# Mutating a minibinder against a DNA polymerase beta domain protein

A phenylalanine on one of the target's helices was the landmark of this site, its aromatic ring surrounded by side chains of a 90-residue minibinder. The target was a DNA polymerase beta domain protein from Desulfurobacteriaceae, or possibly one domain of it. All structures and binding effects described here were computed, and none was tested experimentally.

Target sequence: MKGADVVRLLREKKDYLRREFGVKELLLFGSFARGDEGEESDVDLVVEFFPEYETFRNYMALKGYLEELLGRPLDLLVKGGIKRHFLTEIEKEALNV

Starting binder: MFEKIIEILKELFELYENPEYFEEVKRKFRANKKDLKEFGEENGLEELFREFFEELEKLIEKESLNEKEASQKQMIIELFERDIEEAMSQ

Co-folded model of the target and the binder:
Amino acid sequence: MKGADVVRLLREKKDYLRREFGVKELLLFGSFARGDEGEESDVDLVVEFFPEYETFRNYMALKGYLEELLGRPLDLLVKGGIKRHFLTEIEKEALNV
Amino acid sequence: MFEKIIEILKELFELYENPEYFEEVKRKFRANKKDLKEFGEENGLEELFREFFEELEKLIEKESLNEKEASQKQMIIELFERDIEEAMSQ
């Protein structure tokens, strides 16, 4: 699975993710965004939820759904919990989904 | 009990930024794990607490956290606090 495949799958589910999990924005970063992923690379995502959906229960539900969809382990970060300097680095390479 | 749980969680979060305290953080977490579990069971939050502890344990057993892992730990604690606050406001 390549970064382009990840982006395509996530875009196909965009309306579902918004309705069911309150996903306002979703960014792909890391090796899959750079195109240098290996066999064991995790998929790295940053999510922004609508405020009412920003809970641990919803975060875990989204993580589980996406891991099943992608068939790979997922590192899922919530935008509001990322320190500014790290978010800046992520945004330099991120692909908007 | 809510305040005790939140204090423990905030302490765990703050101490990750001080690696010389990692062993103390681990000891405090283990010492309070049973009380935290019982709180969850008594308040109908058992599954939420189980999932939270599984995720948190993956991070607190490490000797150090990179920036991604540090962000995950902080986020997990903050989100969990919101769920608890919502549940206790019922």

Binder helices 3 and 4 enclosed that phenylalanine, target F56. Helix 4 also reached the target's strands, where hydrophobic L77 and V78 lay near acidic D44 and D75. Each mutant was made from the baseline, the best binder up to that point, and compared with it. Mutations always refer to the binder.

1. L48F/Q72E seemed to hurt predicted binding. In helix 3, F48 kept leucine's contact with target F56 but lost R57. In helix 4, E72 still touched target L77 and gained a hydrogen bond to Y59 and a salt bridge to K63, but sat near the negative D75. Repulsion may have outweighed the new bonds, although either mutation could have been responsible. Neither was kept.

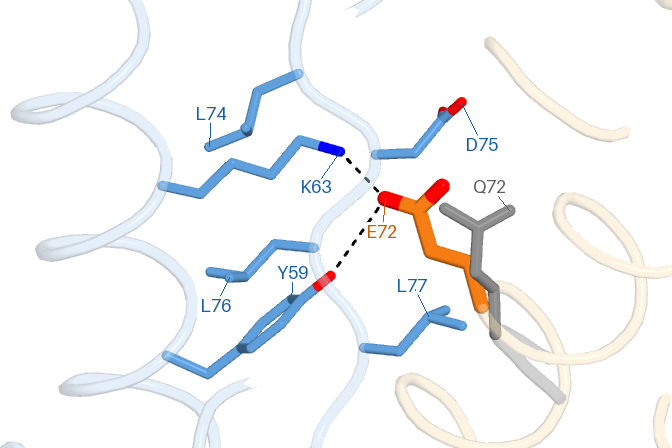
Q72E with target Y59, K63, D75 and L77, showing the old side chain in gray, the new one in orange and target residues in blue. In every panel, a dashed line is a polar contact in that particular model; the text goes by what most predictions agree on, which may be fewer bonds.

2. Q72I improved predicted affinity. Glutamine had rested against target L77, whereas isoleucine lay against both L77 and D75. A branched hydrocarbon probably suited the target leucine while bringing no negative charge to the aspartate. This mutant became the baseline.

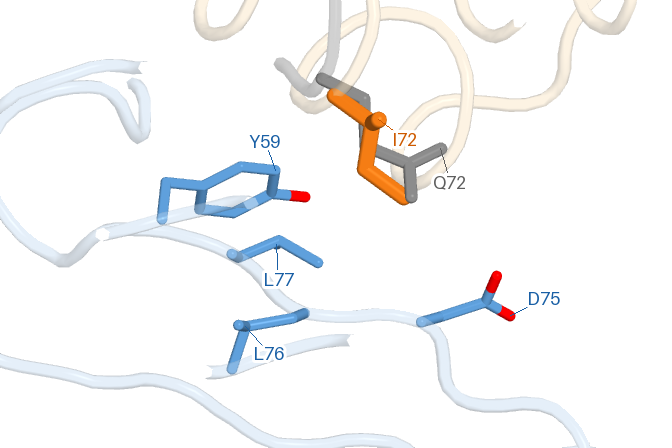
Q72I beside target Y59, D75, L76 and L77.

3. L79K lost heavily to the baseline on modeled affinity. This helix 4 leucine had nestled among target E54, T55, F56 and Y59. Lysine gave up T55 and Y59 and formed a salt bridge with E54, while binder R82 lost its own bridge to that residue. The mutant apparently sacrificed hydrophobic packing merely to exchange one ion pair for another, and L79 stayed.

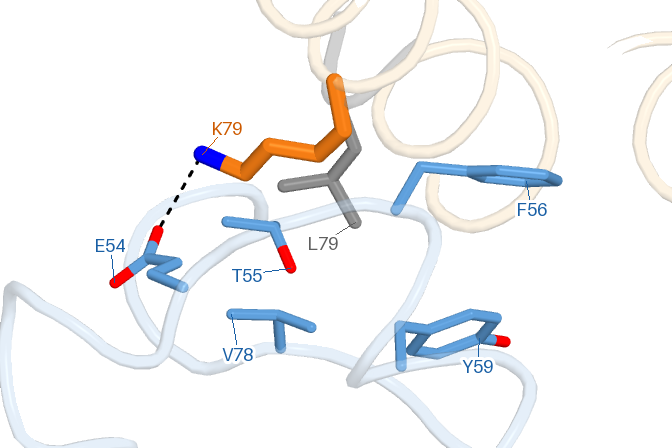
L79K among target E54, T55, F56 and Y59.

4. M75I appeared to help binding in the model. The helix 4 methionine had touched target Y59, L77 and V78. Isoleucine exchanged Y59 for the target's loop residue G81, and binder S71 gained contact with L77. A shorter, less flexible side chain may have fitted the strand surface better. M75I joined Q72I in the baseline.

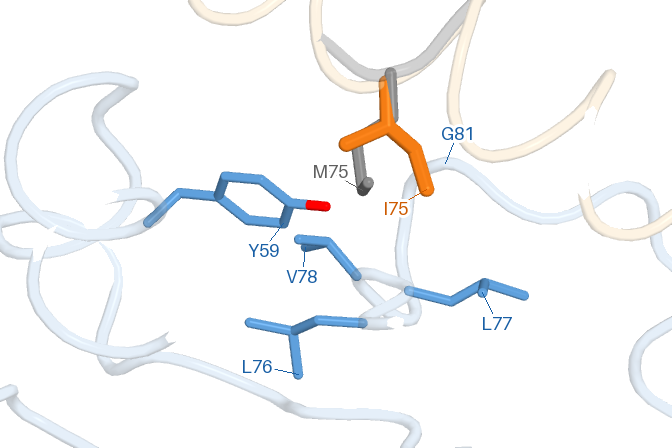
M75I with target Y59, L77, V78 and G81.

5. L48F alone severely compromised predicted affinity. Phenylalanine touched target F56 and R57 just as leucine had, and binder R82 even gained a hydrogen bond to the backbone of target E54. These contacts did not explain the loss, though the larger ring may have fitted awkwardly. Leucine was retained.

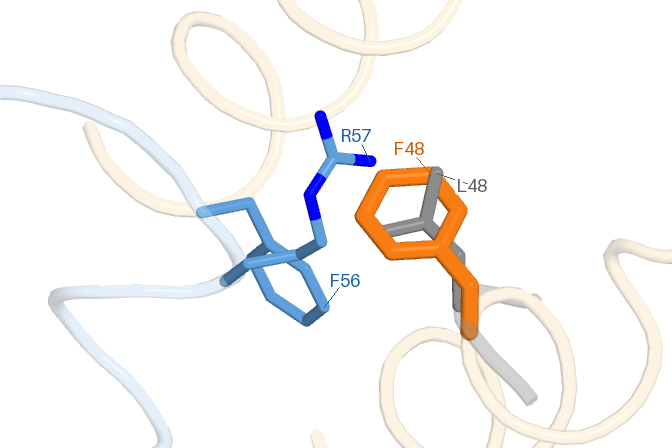
L48F next to target F56 and R57.

6. L79I fell far behind the baseline on computed affinity. Isoleucine reached the same target residues, E54, T55, F56 and Y59, but binder I75 lost contact with target L77. Branching closer to the backbone may have disturbed packing along helix 4, suggesting that shape mattered as well as hydrophobicity. The baseline stood.

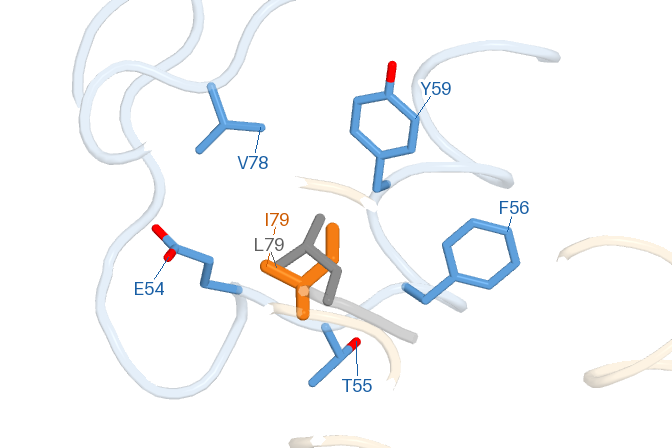
L79I among target E54, T55, F56 and Y59.

7. E55D seemed to hurt modeled binding badly. The helix 3 glutamate had lain against target M60 and paired with K63. Aspartate, one methylene shorter, kept only the M60 contact, probably because its charge could no longer reach the lysine. Binder I75 also lost target L77 and G81, and binder I76 lost target F56. The mutation was dropped.

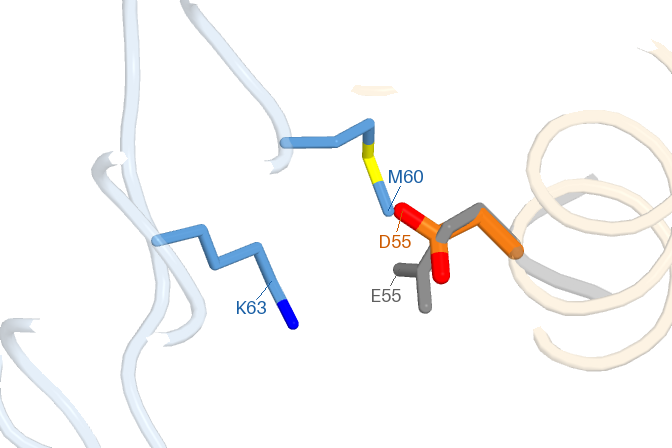
E55D with target M60 and K63.

8. R82K sharply reduced expected affinity. The helix 4 arginine had formed a salt bridge with target E54. Lysine preserved the charge, but the mutant could not be placed reliably on the target, so there were no new contacts to interpret. Arginine's longer reach and broader charged group may have mattered, and it remained in place.

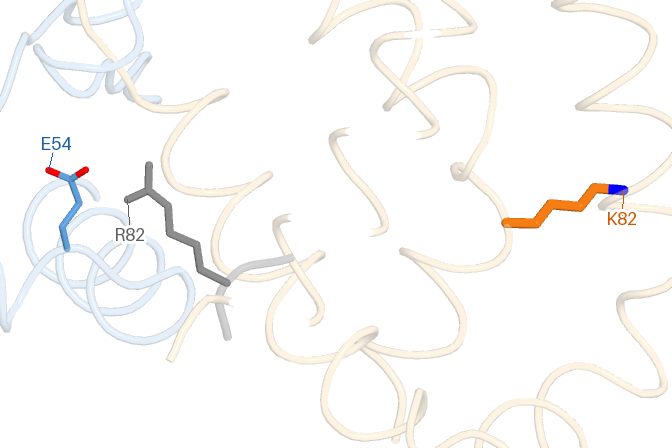
R82K near target E54, with the mutant superimposed on the earlier design's pose.

9. L48F/S71Q lost to the baseline by a wide margin on predicted affinity. In helix 4, S71 had touched target L77; glutamine instead reached target I82, K83 and F86 and hydrogen-bonded to the K83 backbone. F48 kept target F56 but lost R57. Because L48F had fared so poorly alone, the result said little about S71Q itself. Both were discarded.

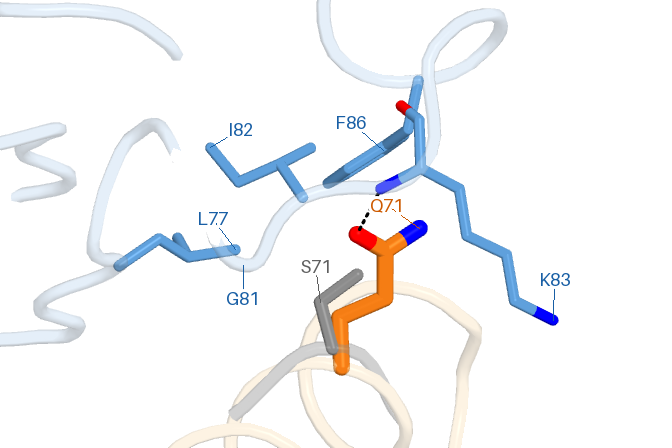
S71Q with target L77, I82, K83 and F86.

10. E81M/A87I seemed to help predicted binding greatly. Neither helix 4 position had made steady contact with the target. Afterward M81 still made none, and I87 only grazed target R57, so contacts did not account for the gain. Better helix stability or packing within the binder was possible, but neither mutation could be credited separately. Both entered the baseline.

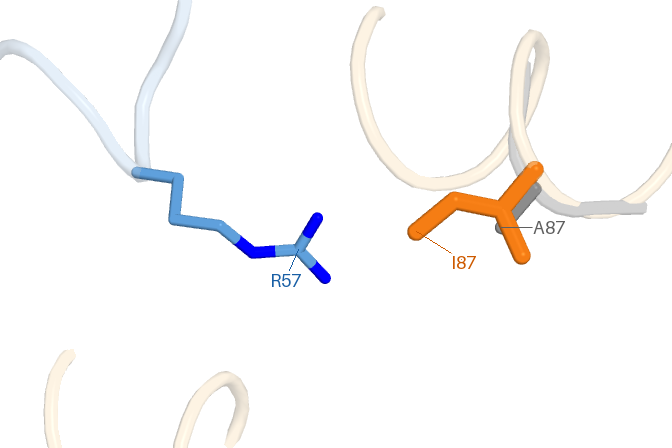
A87I near target R57.

11. L48W/E51M strongly compromised computed affinity. Tryptophan kept leucine's contacts with target F56 and R57. Nearby in helix 3, E51 had touched target F56 and M60, whereas methionine reached only F56. Binder I75 also lost target L77 and G81. The bulky indole may have unsettled the fit, though its effect was not isolated. The pair was set aside.

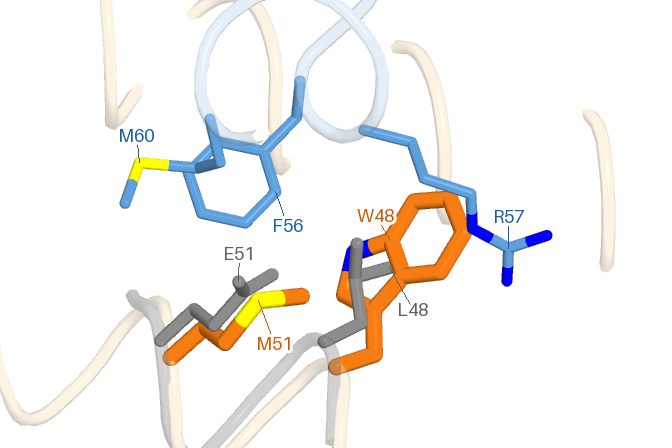
L48W/E51M with target F56, R57 and M60.

12. L48F/E51M trailed far behind the baseline on modeled affinity. The binder shifted on the target, and both positions lost their steady contacts, which had involved target F56, R57 and M60. Binder F52 and E55 also let go, while binder P19 and F22 met target M60 and F56, respectively. The new arrangement apparently made a poor substitute for the helix 3 contacts, and the baseline was unchanged.

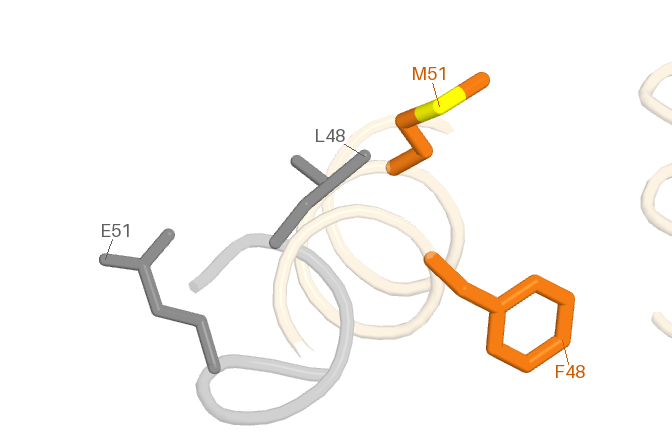
L48F/E51M with the old binder superimposed on the new pose and no target residue close enough to draw.

13. E67M/R82Y appeared to hurt binding in the model. In helix 4, methionine touched target F86 as glutamate had. Tyrosine, however, lost arginine's salt bridge to target E54 and found no steady partner. The missing ion pair was a plausible cause, although the mutations were not separated. Neither was carried forward.

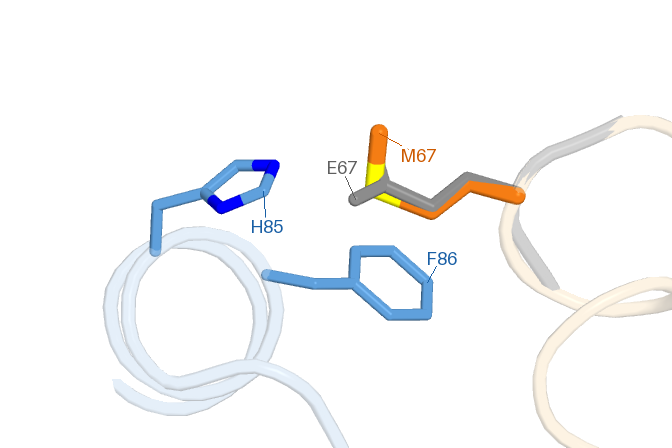
E67M beside target H85 and F86.

14. E55K/E67F greatly weakened predicted affinity. K55 lost contact with target M60 and put a positive charge near K63, glutamate's former salt-bridge partner. F67 kept target F86 and added I90, while binder K68 lost target F86 and binder I75 lost target L77. Together with E55D, this pointed toward the broken bridge, without ruling out harm from E67F. The baseline held.

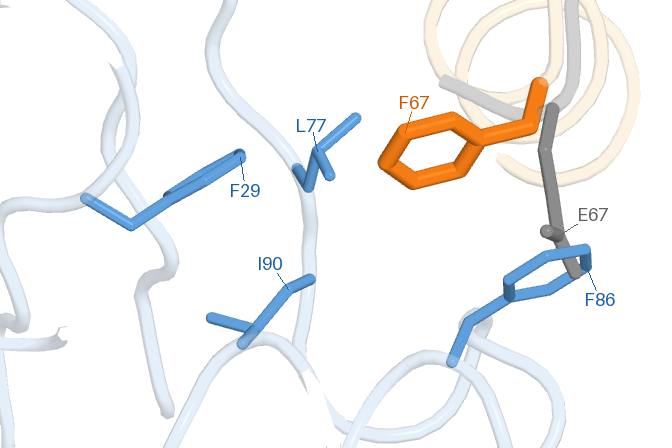
E67F with target F29, L77, F86 and I90.

15. I6M/E24V beat the baseline on computed affinity. These positions, in helices 1 and 2, made no steady target contact before or after mutation, so the interface offered no explanation. Either change might have acted indirectly through the binder's fold. Both were kept.

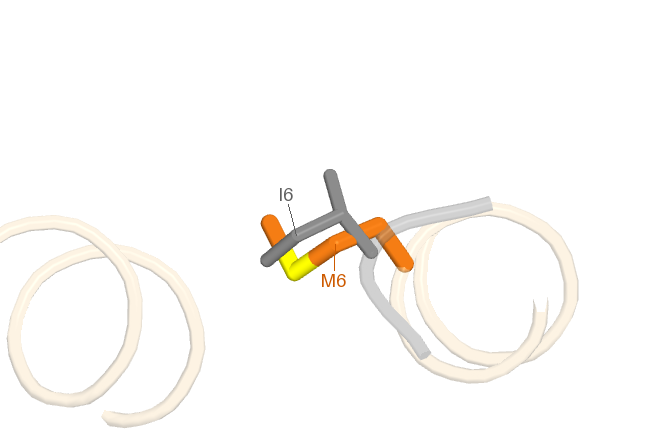
I6M, with no target residue near enough to draw.

16. L48F/D83Q seemed to hurt predicted binding. In helix 4, glutamine preserved aspartate's hydrogen bonds to the backbone of target F56 and R57, but leaned on R57 instead of T55 and F56. F48 kept leucine's partners, while binder I76 lost target F56. With L48F present, the loss could not be assigned to D83Q. Neither was retained.

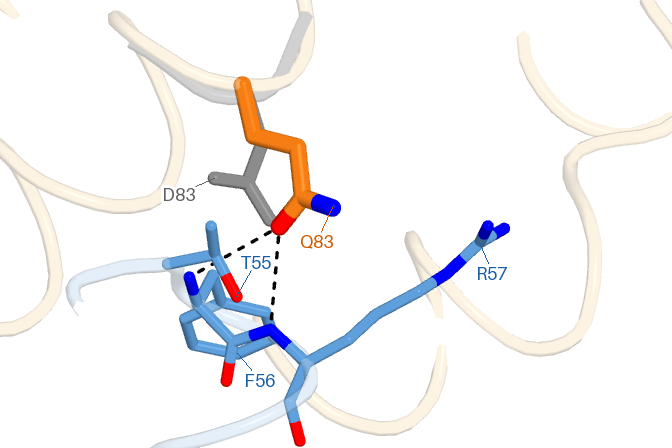
D83Q with target T55, F56 and R57.

17. L48F/I72R severely compromised expected affinity. Arginine exchanged isoleucine's packing against target D75 and L77 for a salt bridge to D75, and F48 still touched target F56 and R57. Binder E17 gained a bridge to target K83, and binder S71 met target L77. Lost hydrophobic packing may have contributed, but L48F again clouded the interpretation. The mutant was discarded.

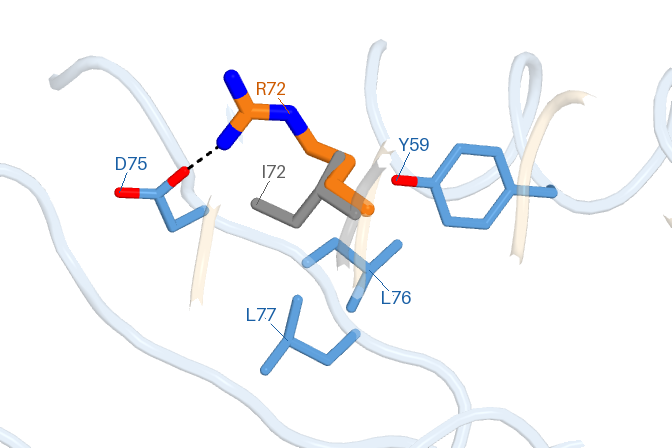
I72R beside target Y59, D75, L76 and L77.

The best design was mutant 15, which carried I6M/E24V/Q72I/M75I/E81M/A87I. It had a confidently modeled interface and was predicted to bind far better than the starting binder.

Final binder: MFEKIMEILKELFELYENPEYFEVVKRKFRANKKDLKEFGEENGLEELFREFFEELEKLIEKESLNEKEASIKQIIIELFMRDIEEIMSQ

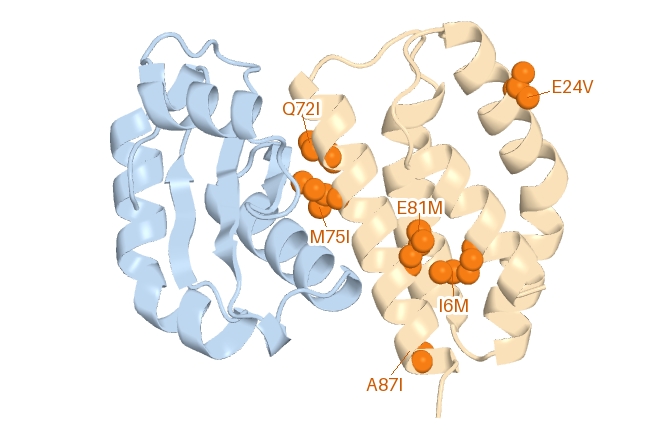
The final complex, with the target in pale blue, the binder in pale orange and side chains that differ from the start as orange spheres.

For this target, the predictions favored closely fitted hydrophobic side chains. Binder L48, F52, I76, L79 and F80 surrounded target F56, and leucine was preferred over the alternatives tried at 48 and 79. Isoleucines at binder positions 72 and 75 suited the strand around target L77. The pairs E81M/A87I and I6M/E24V were also favored, despite little or no target contact.

Around that core, the predictions favored complementary charges with sufficient reach: glutamate at binder 55 for target K63, and arginine at binder 82 for target E54. Binder K68 paired with target D44 and D75, and binder D83 bonded to the backbone of target F56 and R57, though neither was mutated alone. The modeled results argued against aromatic residues at binder 48, lysine or isoleucine at 79, and shortening or reversing the acid at 55. Neither a conservative substitution nor an added salt bridge ensured that predicted affinity would hold.